The target is NADPH-dependent 7-cyano-7-deazaguanine reductase from Cyanobacteriota.

Target sequence: MNEPTSRSSLSASNVTPQGAPNADHQYGDRAIHQAATEPLEKWPNPSANPYTIHLEHPEFTSICPRSGYPDFGTIVVDYQPNDWVVELKAFKLYINSFRDRRISHETVTNAICDRLWTELAPVGLRVIGDYTRRGGVKTVITVCKGDGQLFTPYTANTL

Starting minibinder sequence: GEKYYLIRVEFYVDNEEILEKLEEILYPYRKKPKGKISEKELKEFEEKLKELAKKGLKYVIIKLN

The two are predicted to dock like this:
């Protein structure tokens, strides 16, 4: 089993929508809240044989909580399904729901891992936040739960 | 000229307290407009990560230049 163990859930703080209604502003905030909080669409796993699923979302973006500047990166998810396989549009919508969230690289990677772990209950899960370099630092964050030896090594993007 | 670094850091994190401290440690290096890390700054950064490692942080630092 790999070195990382799951961080306790961050979802309670991430679920807080806010604000008095403004038609355009309220729709945006509500859509982000709903995508962050609604159960992910998923399907029963059709296979009796073990296998792994690899998902990439190369256009991840969120907002730096301190500076307000956008952060960019690739979210990579690998899992061995148990009973459930996530629906691809639901996965993409969920990852896109972070676009207006003030959240750090470290926190968002763990939040995604916790959410997918809870929703899919897989045999093993690895979430990688492969973030675009900011300043002098390129950050890659790996969070794993369950059997971490199921997955091949990841090669990070250079930028 | 001083020797300067661009670095990649890979973190394996399992604790929210570590996550908050890690963000605090990394933010000054992310906000720098020049985007380069001096040798003194790299040593200070490594010492801070070593302290978190005592609490369970696992990390790798890779020099890119």

All structures and binding effects here are predicted by computation, and none is measured.

The first candidate puts tryptophan in place of Asn15, a binder loop residue with no lasting target contact. Computed binding goes down, so the starting design remains the baseline. The variant cannot be placed reliably on the target, which leaves the loss unexplained.

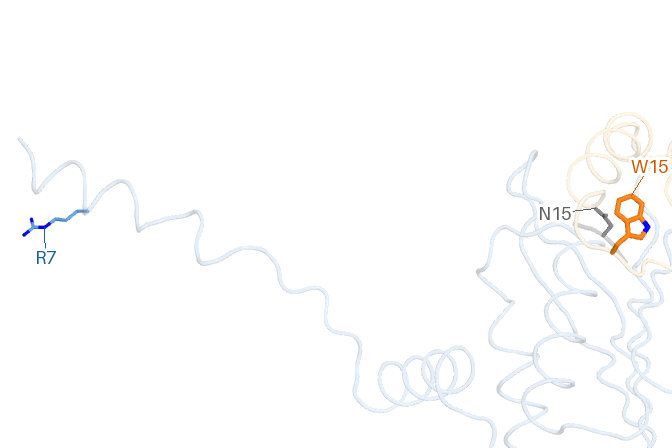
Tryptophan (orange) in place of Asn15 (gray), with target Arg7 (blue). Only one of the repeated predictions is pictured each time, with dashes for its possible hydrogen bonds; the text counts only contacts that most of the models share.

Next comes lysine in place of Arg8, which extends from the binder's first strand against target Lys138, Val140 and Ala156. This edit is expected to hurt and is dropped. No dependable complex emerges, but since the charge is preserved, arginine's reach or broad, flat tip may matter.

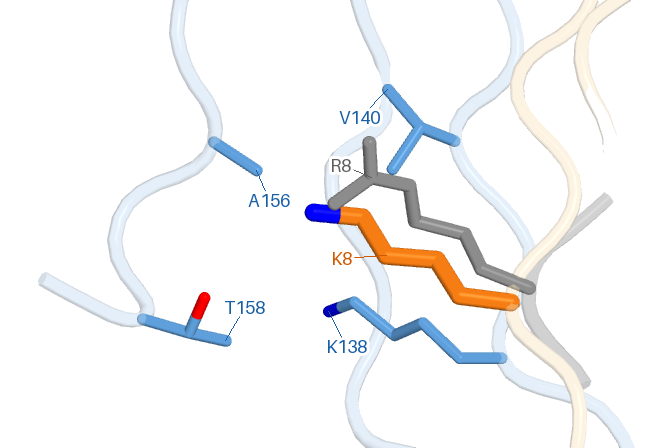
Lysine in place of Arg8, with target Lys138, Val140, Ala156 and Thr158.

The third candidate has leucine in place of both Ile7 and Phe11, glutamine in place of Tyr12 and asparagine in place of Asp14. Ile7 and Phe11 hydrogen-bond to the target through their backbones, with Ile7 resting on target Val137 and Phe11 on target Thr139 and Ile141. Tyr12, on the same strand, meets target Thr142, while Asp14 in the following loop has no regular partner.

The candidate is far superior by the score and becomes the baseline. Both leucines keep the backbone pairing, Leu11 still meets target Ile141, and Gln12 only grazes target Thr142. Asn14 gains a hydrogen bond to the backbone of target Cys144. That may secure the strand's end, though no edit can be credited alone.

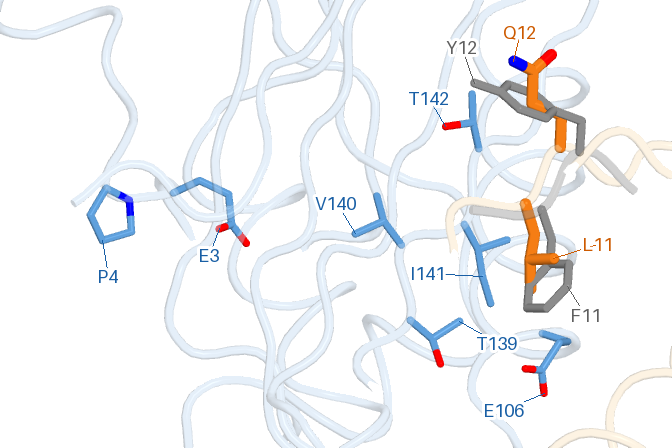
Leucine in place of Phe11 and glutamine in place of Tyr12, with target residues including Thr139, Ile141 and Thr142.

The fourth candidate has phenylalanine in place of Leu6, a loop residue lying against target Arg133 and Gly136. In the first helix it adds arginine in place of Leu19, tyrosine in place of Glu24 and phenylalanine in place of Tyr29. Leu19 contacts target Glu106 and Asn110, Glu24 brushes target Arg66, and Tyr29 meets target Val137 while its backbone bonds to target Gly136. Computed binding falls sharply, and the baseline stays. Without a trustworthy model of the complex, the cause cannot be traced to any one edit.

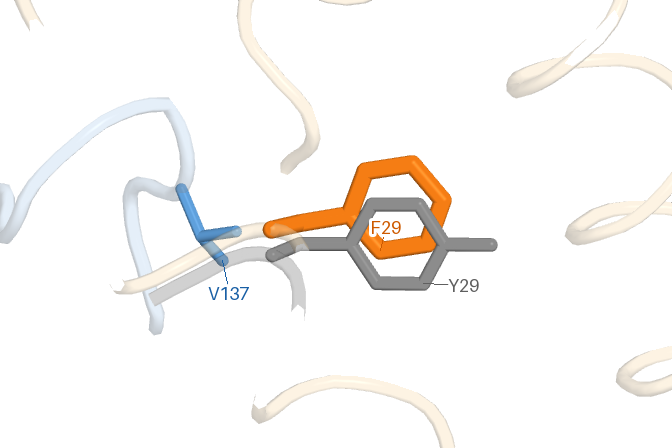
Phenylalanine in place of Tyr29, with target Val137.

Threonine in place of Tyr5 alters a binder loop residue that only skims target Gly136. The edit is predicted to be very damaging and is discarded. The binder finds no convincing placement. So faint a contact does not explain this, although the ring might support the binder's own structure.

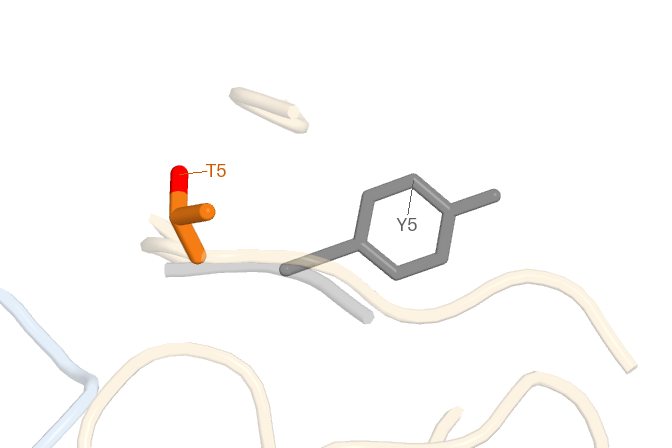
Threonine in place of Tyr5, with no target residue near enough to show.

The sixth candidate restores isoleucine in place of Leu7 and phenylalanine in place of Leu11 on the paired strand, and adds histidine in place of Tyr27 and tyrosine in place of Arg30 on the helix. Tyr27 leans on target Arg66. Arg30 forms a salt bridge with target Glu106, hydrogen-bonds to target His105, Thr139 and Gly135, and lies against target Arg134. The result is far inferior by the score and is set aside. Its bound arrangement is uncertain, and loss of the arginine's polar network is only one possible cause.

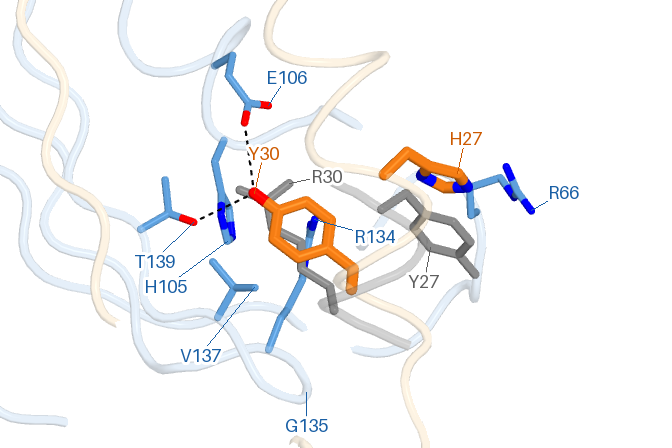
Tyrosine in place of Arg30 and histidine in place of Tyr27, with target residues including Arg66, His105, Glu106 and Thr139.

Glutamate in place of Lys31 reverses the charge at a binder helix position with no persistent target contact. Computed binding goes up, and the edit joins the baseline. Glu31 forms a salt bridge with target Arg134, suggesting that an acid suits this positively charged neighborhood better than lysine does.

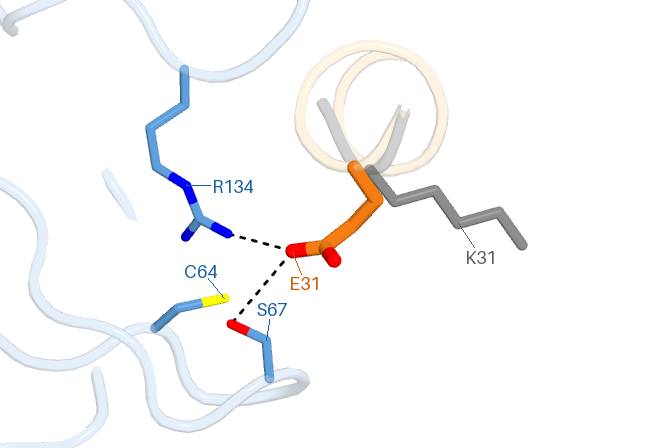
Glutamate in place of Lys31, with target Cys64, Ser67 and Arg134.

The eighth candidate carries tyrosine in place of Lys36, a binder loop residue in light contact with target Gly136. It is inferior by the score and is not kept. The ring makes no closer contact, while binder Glu23 now sits against target Glu106. Repulsion between those acids may contribute.

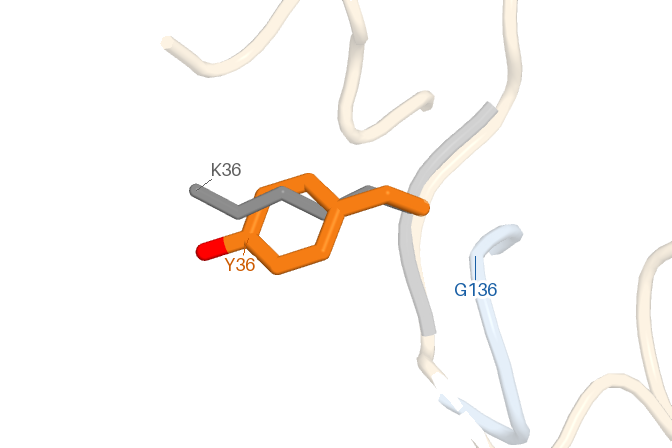
Tyrosine in place of Lys36, with target Gly136.

Alanine in place of Glu23 and valine in place of Leu26 come together in the binder's first helix. Glu23 rests on target Ser104, and Leu26 on target Glu106 and Thr139. The pair is predicted to be advantageous and is carried forward.

Both smaller side chains touch the target only lightly, but their neighbors gain contacts: Tyr27 with target Ser104, Arg30 with target Thr139, and Glu31 with target Arg66, now its salt-bridge partner. Binder Leu6 and Glu10 lose some packing. Less bulk may let the helix settle better, and removing an acid near target Glu106 may also count, but the effects are not separated.

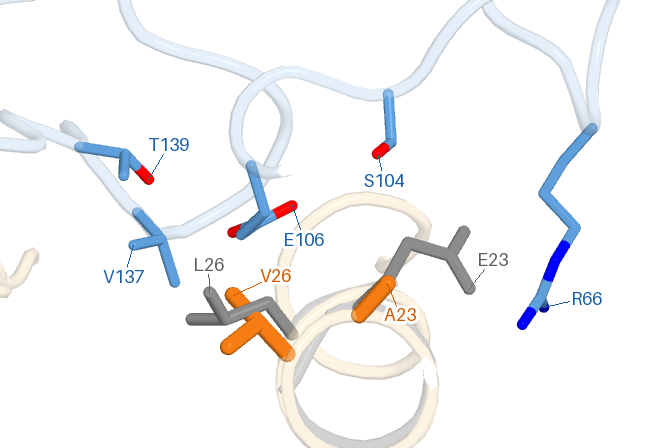
Alanine in place of Glu23 and valine in place of Leu26, with target residues including Arg66, Ser104, Glu106 and Thr139.

The tenth candidate has aspartate in place of Glu10 and phenylalanine in place of Val13, both on the binder's strand. Glu10 just reaches target Val140, and Val13 pairs its backbone with target Thr142. These edits are expected to hurt badly, so neither stays. Phe13 keeps the pairing and adds contacts with target Glu106, Asn110 and Ile141, but Arg30 loses target Arg134 and Glu31 loses target Arg66. The ring may gain its place at the helix's expense.

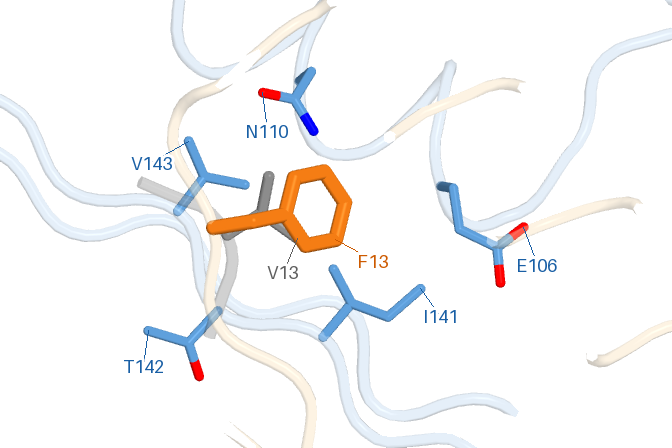
Phenylalanine in place of Val13, with target residues including Glu106, Asn110 and Ile141.

Aspartate in place of Glu10 is next paired with serine in place of Lys32, a binder loop residue that grazes target Gly135. Computed binding goes down, leaving the baseline unchanged. Both new residues remain marginal to the interface, and Glu31 loses its packing against target Arg66. The effect may be indirect and cannot be assigned to either edit.

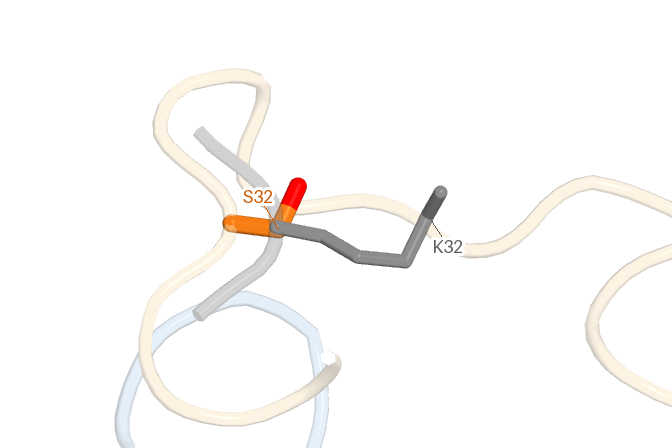
Serine in place of Lys32, with no target residue near enough to show.

The twelfth candidate combines isoleucine in place of Leu7, leucine in place of Val9, glycine in place of Val13 and alanine in place of Leu19. The three strand residues pair along the target from Gly136 to Thr142, with Val9 also touching target Val137. Leu19 meets target Glu106 and Asn110. The combination is predicted to be damaging and is dropped.

The strand slips by two residues: Ile7 now pairs with target Lys138 and Val140, Leu9 with target Val140 and Thr142, and Gly13 with target Cys144. Leu11 loses target Ile141, and Ala19 retains only target Glu106. Backbone bonds can form in either alignment, so side chains probably help choose between them.

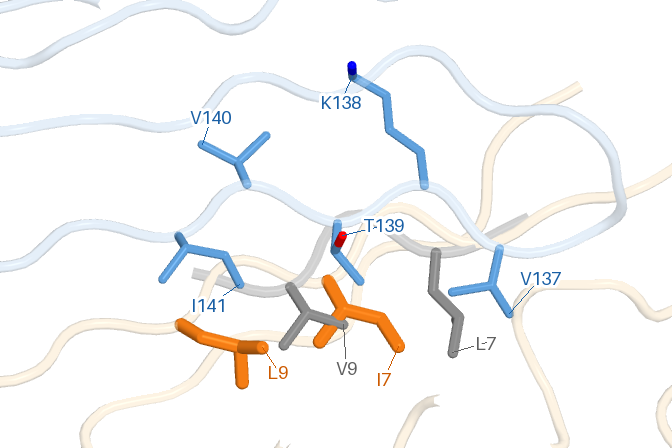
Leucine in place of Val9 and isoleucine in place of Leu7, with the old binder laid onto the new pose beside target Val137 through Ile141.

Phenylalanine in place of Val13 returns alongside tyrosine in place of Arg30. In the baseline, Val13 pairs with target Thr142, and Arg30 bridges to target Glu106 amid its other contacts. This candidate is far inferior by the score and goes no further. Phe13 meets target Asn110 and Ile141. Tyr30 hydrogen-bonds to target His105 and Thr139, but lacks the salt bridge and the contacts with target Arg134 and Gly135. A neutral ring may be a poor substitute for that charge.

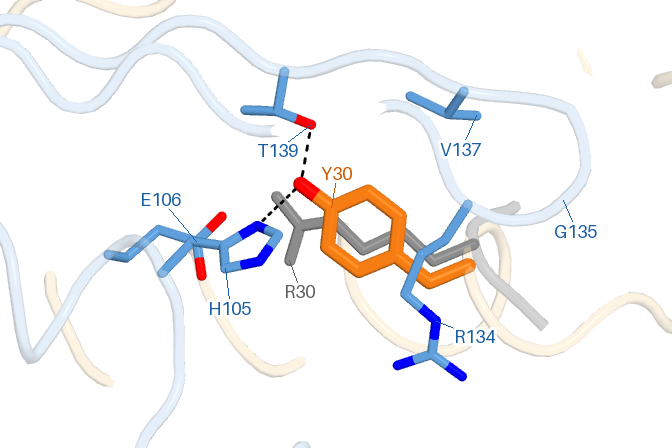
Tyrosine in place of Arg30, with target residues including His105, Glu106, Arg134 and Thr139.

Alanine in place of Leu19 is then made alone, shortening the helix side chain that spans target Glu106 and Asn110. It is expected to hurt, and leucine stays. Ala19 reaches only target Glu106, so the longer side chain probably supplies useful packing.

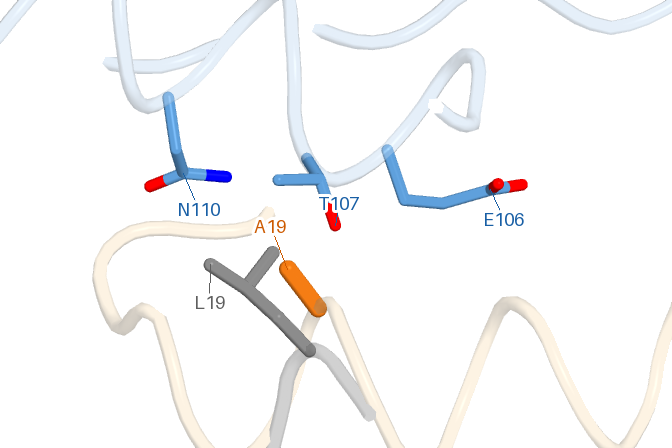
Alanine in place of Leu19, with target Glu106, Thr107 and Asn110.

The fifteenth candidate isolates phenylalanine in place of Val13, the backbone partner of target Thr142. Computed binding declines, and valine is retained. The ring contacts target Glu106, Asn110, Ile141 and Val143, yet Glu31 loses its salt bridge to target Arg66, again suggesting that bulk here disturbs the helix. The loss is smaller than in either combination containing Phe13, so Asp10 and Tyr30 each appear to add a cost in that setting.

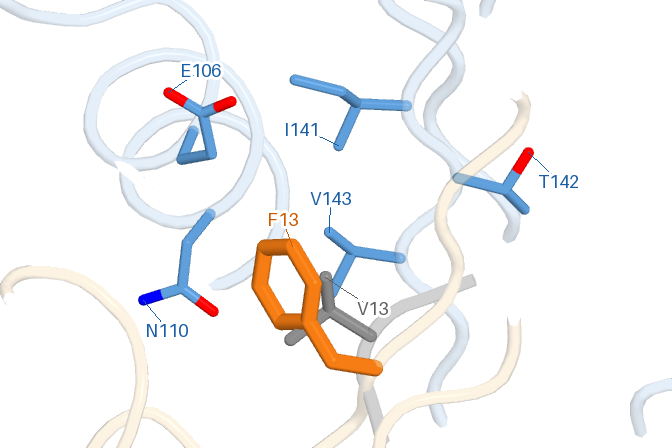
Phenylalanine in place of Val13, with target Glu106, Asn110, Ile141, Thr142 and Val143.

The sixteenth candidate has arginine in place of Leu11, glutamine in place of Glu24, threonine in place of Val26 and isoleucine in place of Leu64. Leu11 pairs with the target strand and rests on its Ile141. Glu24 brushes target Arg66, Val26 skims target Glu106 and Thr139, and the loop residue Leu64 has no stable target contact. The set is predicted to be very damaging and is rejected. No reliable complex is available to explain it, though burying a charge beside target Ile141 is a plausible cause.

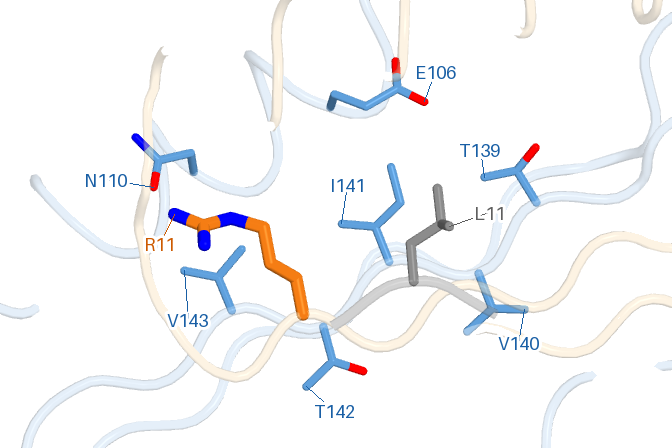
Arginine in place of Leu11, with the variant laid onto the baseline's pose beside target Glu106, Asn110 and Thr139 through Val143.

The best design overall is the ninth candidate, far superior to the start by the score and with a confidently modelled interface. It carries Leu7, Leu11, Gln12, Asn14, Ala23, Val26 and Glu31.

Final sequence: GEKYYLLRVELQVNNEEILEKLAEIVYPYREKPKGKISEKELKEFEEKLKELAKKGLKYVIIKLN

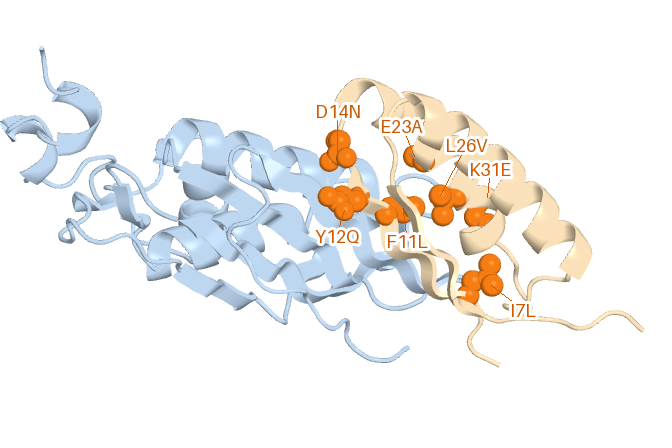
The final complex, with the target pale blue, the binder pale orange and side chains that differ from the start as orange spheres.

The predictions favor a binder strand that pairs with target Gly136 through Thr142, using the backbones of Leu7, Val9, Leu11 and Val13. Moderately sized aliphatic side chains suit these positions, with Val9 against target Val137 and Leu11 against target Ile141. Arginine is preferred to lysine at binder position 8.

On the binder's helix, they favor Leu19 and Leu22 against target Glu106, Tyr27 against the target loop from Cys64 to Arg66, and small residues at positions 23 and 26, judged as a pair. Complementary charges complete the interface, with Arg30 facing target Glu106 and Glu31 facing target Arg66 or Arg134.

They disfavor phenylalanine at binder position 13, alanine at 19, threonine at 5 and the large aromatics tried at loop positions 15 and 36. Combined edits also caution against a charge at 11, aspartate at 10 and giving up Arg30. Added local packing is not expected to pay when it weakens the helix's charged contacts.